# A nanobody against an MSP domain-containing protein from Rhabditida

Target sequence: MEPAELRWSSTGGMQKISLLNQSNERQAIKVKCSDNTVYRVNPVYAIVEPGQTLNVDVMRQNGSNKVDKIVFVTTRAGLEENPKNLFKPGTQSSMMVLPLLATNAAASNNQPAALTAAI

Starting nanobody, numbered sequentially along the chain: QVKLEESGGGSVQAGGSLRLSCAASGHIRSTDDMGWFRQVPGKEREGVARISGDGRSTWYADSVRDRFTISQDNAKNTVYLQMNSLKLEDTAIYYCTLERKLIEGSPFGIVVWGQGTQVTVSS

Every structure and outcome here reflects how a prediction model sees the interface, and none comes from an experiment.

## CDR3 positions 107 to 110

The first design makes the substitution I110T in the nanobody's CDR3, where the isoleucine only grazes the target's S18 and L19. Predicted affinity is much lower, and the model no longer places the nanobody with confidence. Such light contacts do not explain so large a loss, though a nonpolar side chain here may help the loop hold its shape.

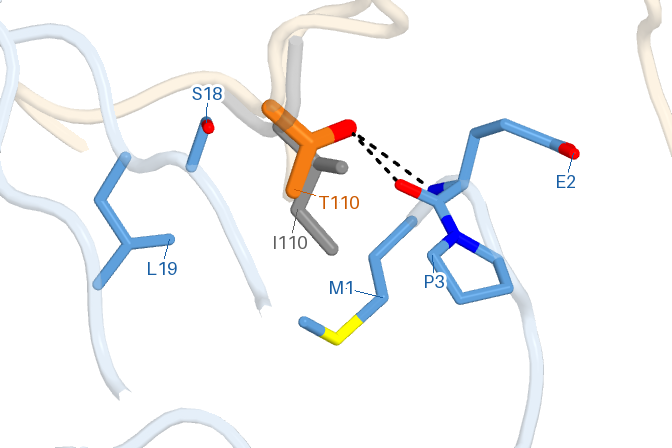
I110T beside the target's S18 and L19, with the old side chain in gray, the new one in orange and target residues in blue. Each close-up shows one of several predicted models, with close polar atoms joined by dashes; a bond that most other predictions lack is treated as absent in the text.

F108W and G109L come together in CDR3. F108 nestles among the target's L19, L20, N21, Q27, V48, T74 and M96, while G109 forms a backbone hydrogen bond with the target's L20. The pair is predicted to be strongly deleterious, leaving no reliable pose. Both substitutions add bulk where the chains already lie close, so crowding is plausible, but either could be responsible.

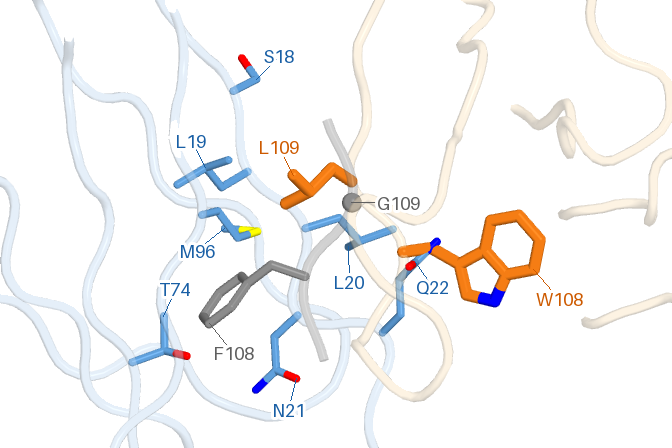
F108W and G109L laid onto the earlier design's pose, near the target's L20, Q22 and M96.

The next design pairs F108L, in that same pocket, with P107V. The proline rests against the target's Q27 and bonds to its Q22, backbone to backbone. The modelled interaction gets weaker. In a shifted pose, V107 keeps both contacts and adds the target's S23 and T74, while L108 reaches only the target's I29, T74 and M96. Leucine may fill the pocket less well than a flat ring, although losing the proline's stiffness could also matter.

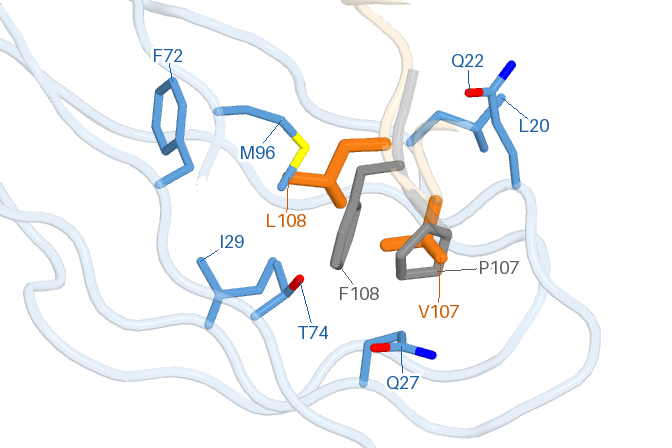
P107V and F108L among the target's Q22, Q27, I29, T74 and M96.

## CDR1 and the span of CDR3

R29S replaces a CDR1 arginine that has no lasting contact with the target, and I103V shortens a CDR3 side chain lying against the target's M96. Predicted affinity is higher, and this design becomes the template. S29 also stays clear of the target, and V103 still meets M96, but the pose moves and the nanobody's L102 lets go of that methionine. The contacts offer no clear reason for the gain, and neither substitution can be credited alone.

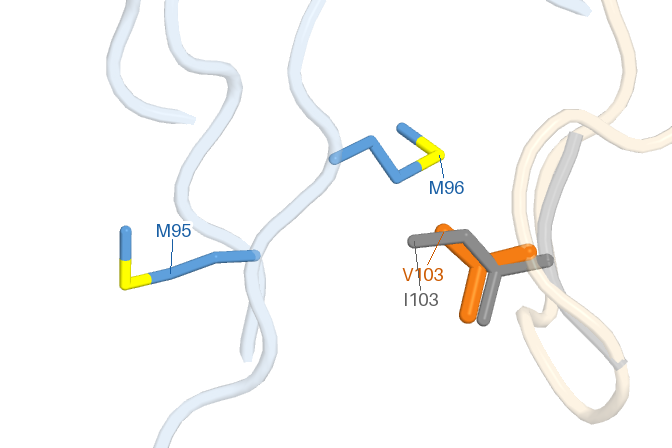
I103V next to the target's M95 and M96.

On this template, S29R restores the arginine at a position away from the target, and F108Y adds a hydroxyl to the ring enclosed by the target's L19, V48, M96 and their neighbours. The result is a large predicted loss, with no dependable pose. Since the starting design docks with R29, suspicion falls on the tyrosine, whose hydroxyl may find neither room nor a partner in the pocket.

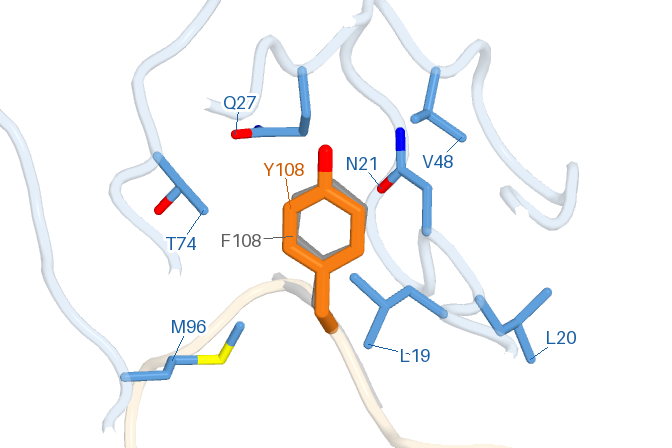
F108Y amid the target's L19, Q27, V48, T74 and M96.

R100A removes a long, charged CDR3 side chain that just brushes the target's A117. This design is predicted to bind worse. The alanine makes no persistent contact, and the pose shifts. So faint a contact hardly accounts for the change, and the arginine may instead support the conformation of the loop.

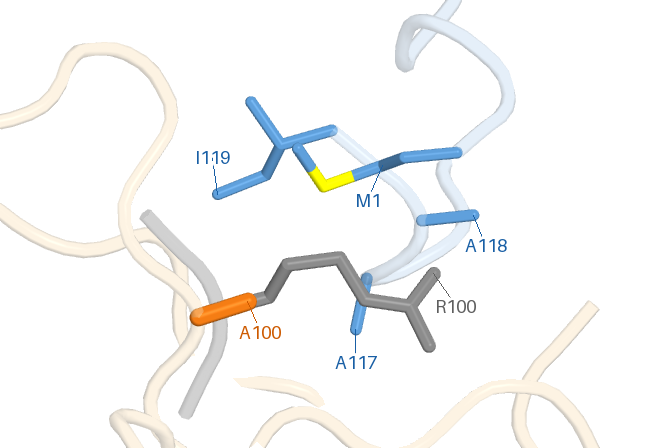
R100A near the target's A117, A118 and I119.

G109D puts an acidic side chain on a residue whose backbone, in the template, hydrogen bonds to the target's L20 and Q22. Predicted affinity falls sharply, and the model cannot settle on a pose. A carboxylate is costly to strip of water, and these target residues offer no positive charge in return, although the added size is another possible cause.

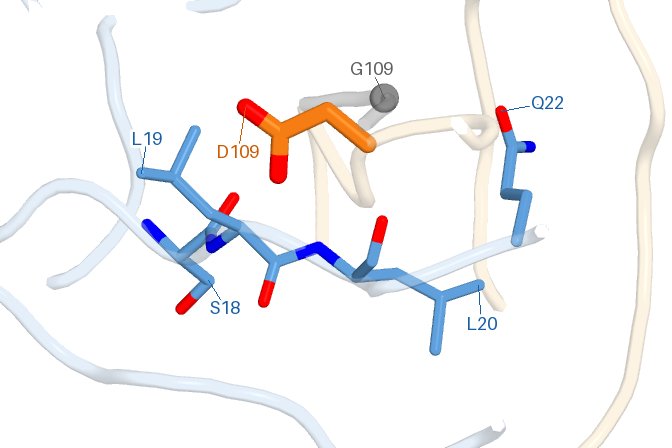
G109D laid onto the earlier design's pose, alongside the target's L20 and Q22.

H27W in CDR1 is combined with V111K in CDR3. The histidine leans on the target's M1, and the valine covers the target's L20 while pairing its backbone with the target's S18. The modelled interaction gets far weaker, and no trustworthy pose remains. Lysine would bring a charge to a hydrophobic contact, which seems unfavorable, but the bulky tryptophan may contribute too.

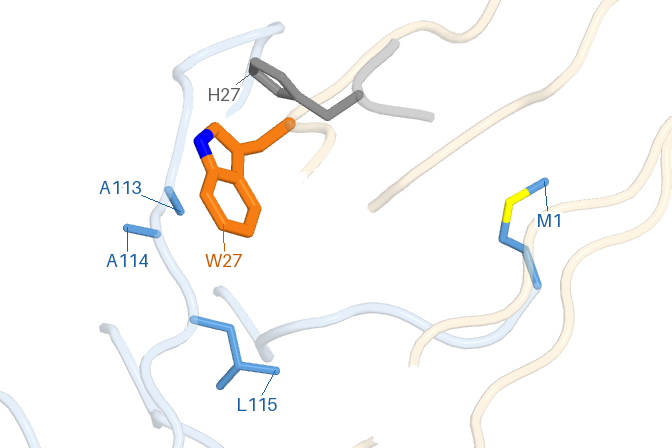
H27W with the target's M1, A113, A114 and L115.

## CDR3 beside the target's L20 and Q22

G109N returns to the glycine that bonds through its backbone to the target's L20 and Q22. The substitution is predicted to be neutral, so the template keeps glycine. N109 holds the L20 backbone bond and hydrogen bonds to Q22. Elsewhere, the nanobody's S106 gains a bond to Q22 and L102 regains the target's M96, while framework residue F37 leaves the target's T53. Asparagine is about the size of aspartate, which suggests that charge, more than bulk, lies behind the G109D result.

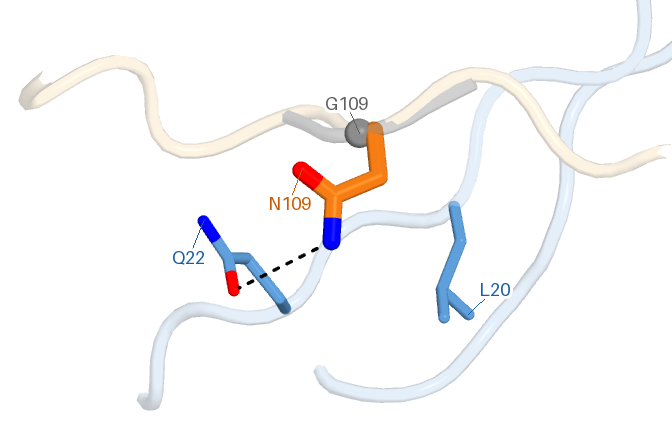
G109N beside the target's L20 and Q22.

F108W appears again, now with V112A. The phenylalanine occupies its pocket between the target's L19 and M96, and the CDR3 valine lies against the target's I119. This design is predicted to bind much worse and has no convincing pose. Both designs carrying W108 behave this way, consistent with an indole being too large for the site, though neither tests it alone.

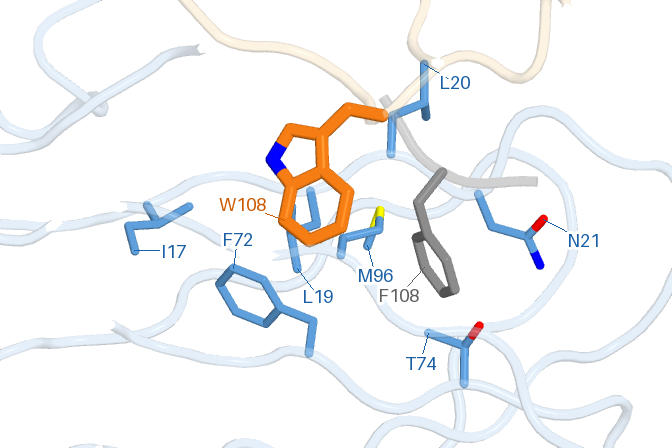
F108W laid onto the earlier design's pose, among the target's L19, F72, T74 and M96.

E104P changes a CDR3 glutamate with no regular target contact, and G109A adds a methyl group to the glycine bonded to the target's L20 and Q22. Together they give a predicted gain, and both enter the template. P104 stays off the target, while A109 keeps the L20 backbone bond and now packs against Q22. The nanobody's F37 reaches the target's L20, and L102 settles onto the target's M96 and L98. Both substitutions restrict the backbone and may help preorganize the loop, but their shares cannot be separated.

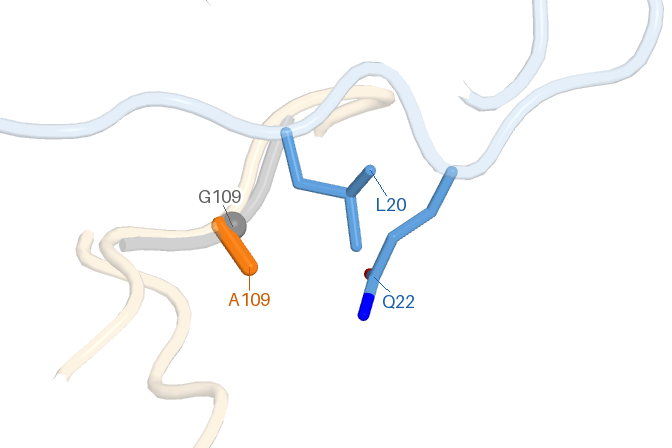
G109A with the target's L20 and Q22.

## The CDR3 base and the rim of the interface

V112I lengthens a side chain at the end of CDR3 that now only skims the target's T116. It is predicted to be beneficial and is carried forward. Yet I112 has no consistent contact with the target, and a hydrogen bond from the nanobody's K101 to the target's Q22 disappears. The contacts leave the gain unexplained, though better packing within the nanobody is one possibility.

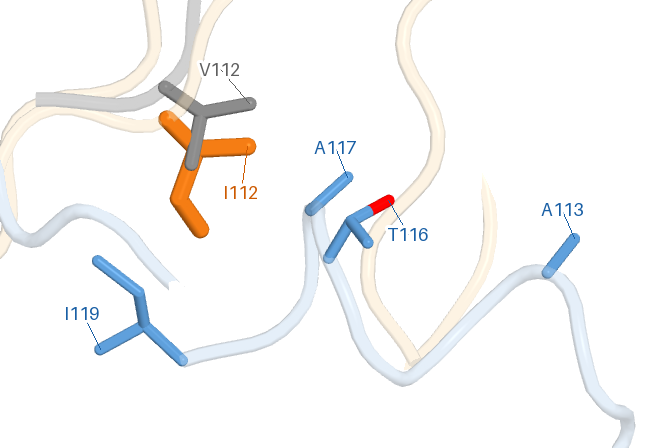
V112I near the target's T116, A117 and I119.

In CDR1, D33N removes the charge from a residue at the fringe of the target's Q22. Predicted affinity is essentially unchanged, and the template retains D33. The asparagine makes the same glancing contact, and the nanobody's K101 recovers its bond to Q22. The charge at position 33 appears to matter little.

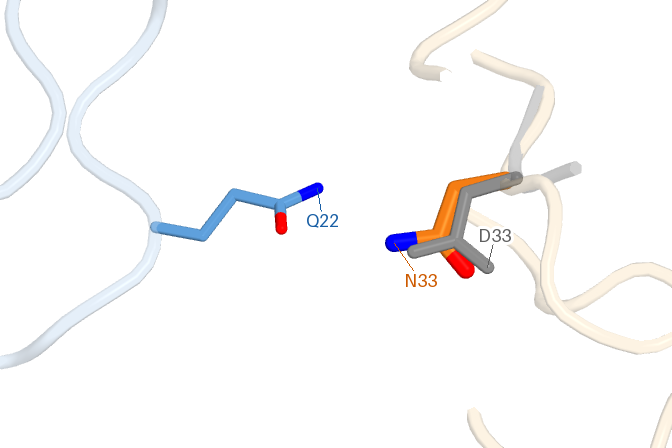
D33N near the target's Q22.

K101D reverses the charge of a CDR3 residue that lightly touches the target's M1 and Q22. A large predicted loss follows. D101 does hydrogen bond to Q22, as does the backbone of the nanobody's S106, but E99 loses its bond to that glutamine and A109 its packing there. The nanobody's F37 also parts from the target's L20. A second negative charge close to E99 may disturb the arrangement around Q22 by more than the new bonds repay.

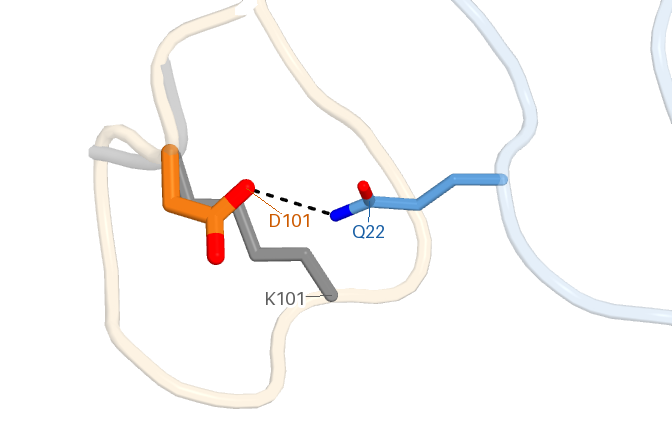
K101D beside the target's Q22.

K101F, at the same lysine bordering the target's M1 and Q22, is paired with S29M, at the CDR1 serine that stays off the target. The modelled interaction is about as strong as before, and neither substitution is kept. M29 finds no steady partner, while F101 lies against Q22. The nanobody's D33 and R50 also engage that glutamine as A109 withdraws. Position 101 therefore seems not to need a positive charge, and K101D more likely suffers from introducing an acid.

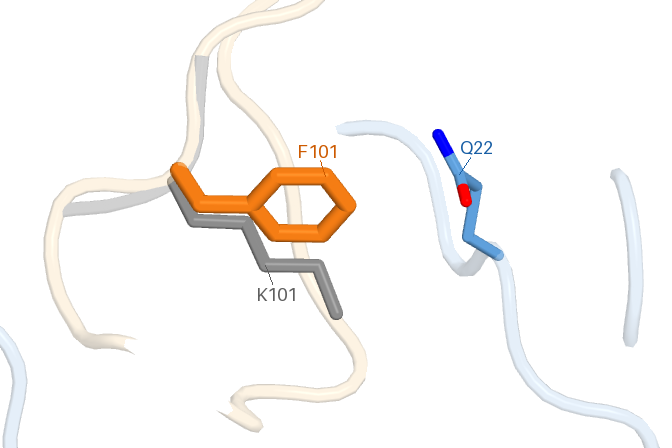
K101F next to the target's Q22.

## The pocket around position 108

F108V shrinks the residue seated among the target's L19, V48, T74 and M96, and I112T makes a side chain without stable target contacts smaller and more polar. Predicted affinity drops steeply, and the pose becomes uncertain. Valine would probably leave much of the pocket empty, though threonine may also undo whatever isoleucine contributes at 112.

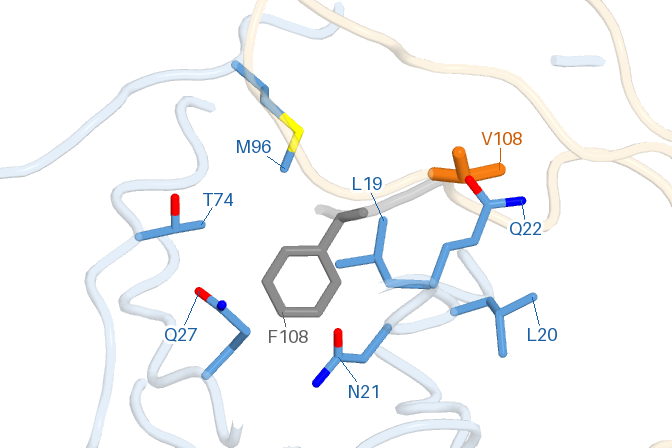
F108V laid onto the earlier design's pose, near the target's L19, Q27, T74 and M96.

K101Q accompanies F108A, altering both the lysine at the edge of the target's M1 and Q22 and the ring that fills the pocket. The combination is predicted to be highly deleterious. Q101 hydrogen bonds to Q22, but A108 keeps only the target's M96 from the pocket lining. The pose shifts, and the nanobody's F37 comes off the target's L20. The vacated pocket is the likelier cause, although the two substitutions are not tested apart.

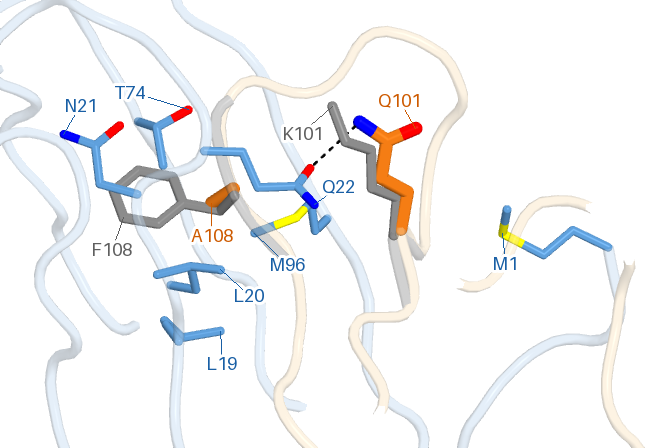
F108A and K101Q with the target's L19, L20, Q22, T74 and M96.

## What the target asks of a binder

The best design carries R29S, I103V, E104P, G109A and V112I. It has a confidently modelled interface and is predicted to bind far better than the starting nanobody.

Its sequence is: QVKLEESGGGSVQAGGSLRLSCAASGHISSTDDMGWFRQVPGKEREGVARISGDGRSTWYADSVRDRFTISQDNAKNTVYLQMNSLKLEDTAIYYCTLERKLVPGSPFAIVIWGQGTQVTVSS

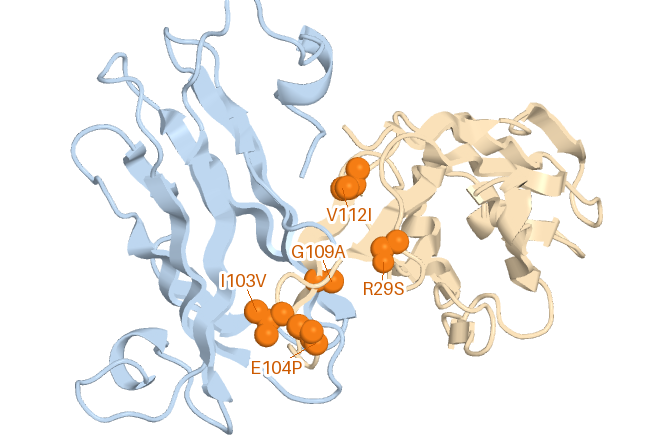
The whole final complex, with the target in pale blue, the nanobody in pale orange and side chains that differ from the start as orange spheres.

The predictions favor a CDR3 that runs alongside the target's strand, with P107, A109 and V111 making backbone hydrogen bonds to the target's Q22, L20 and S18, respectively. Phenylalanine at 108 appears to be the anchor. Every design that replaces it has lower predicted affinity, although each also carries a second substitution.

Around this core, the modelled interface relies largely on nonpolar side chains. The nanobody's L102 and V103 cover the target's M96, I110 meets the target's I17, and V111 and F37 lie on the target's L20. Hydrogen bonds come from the nanobody's E99 to the target's Q22, and from framework residue W113 to the target's S18.

The predictions also favor a small, uncharged residue at 109, arginine over alanine at 100, and isoleucine over valine at 112, while positions 29 and 33 look more permissive. They argue against aspartate at 101 or 109, threonine at 110 and, less certainly, lysine at 111. An added hydrogen bond to the target's Q22 is no guarantee of a predicted gain, and preserving the strand pairing and the filled pocket appears to count for more.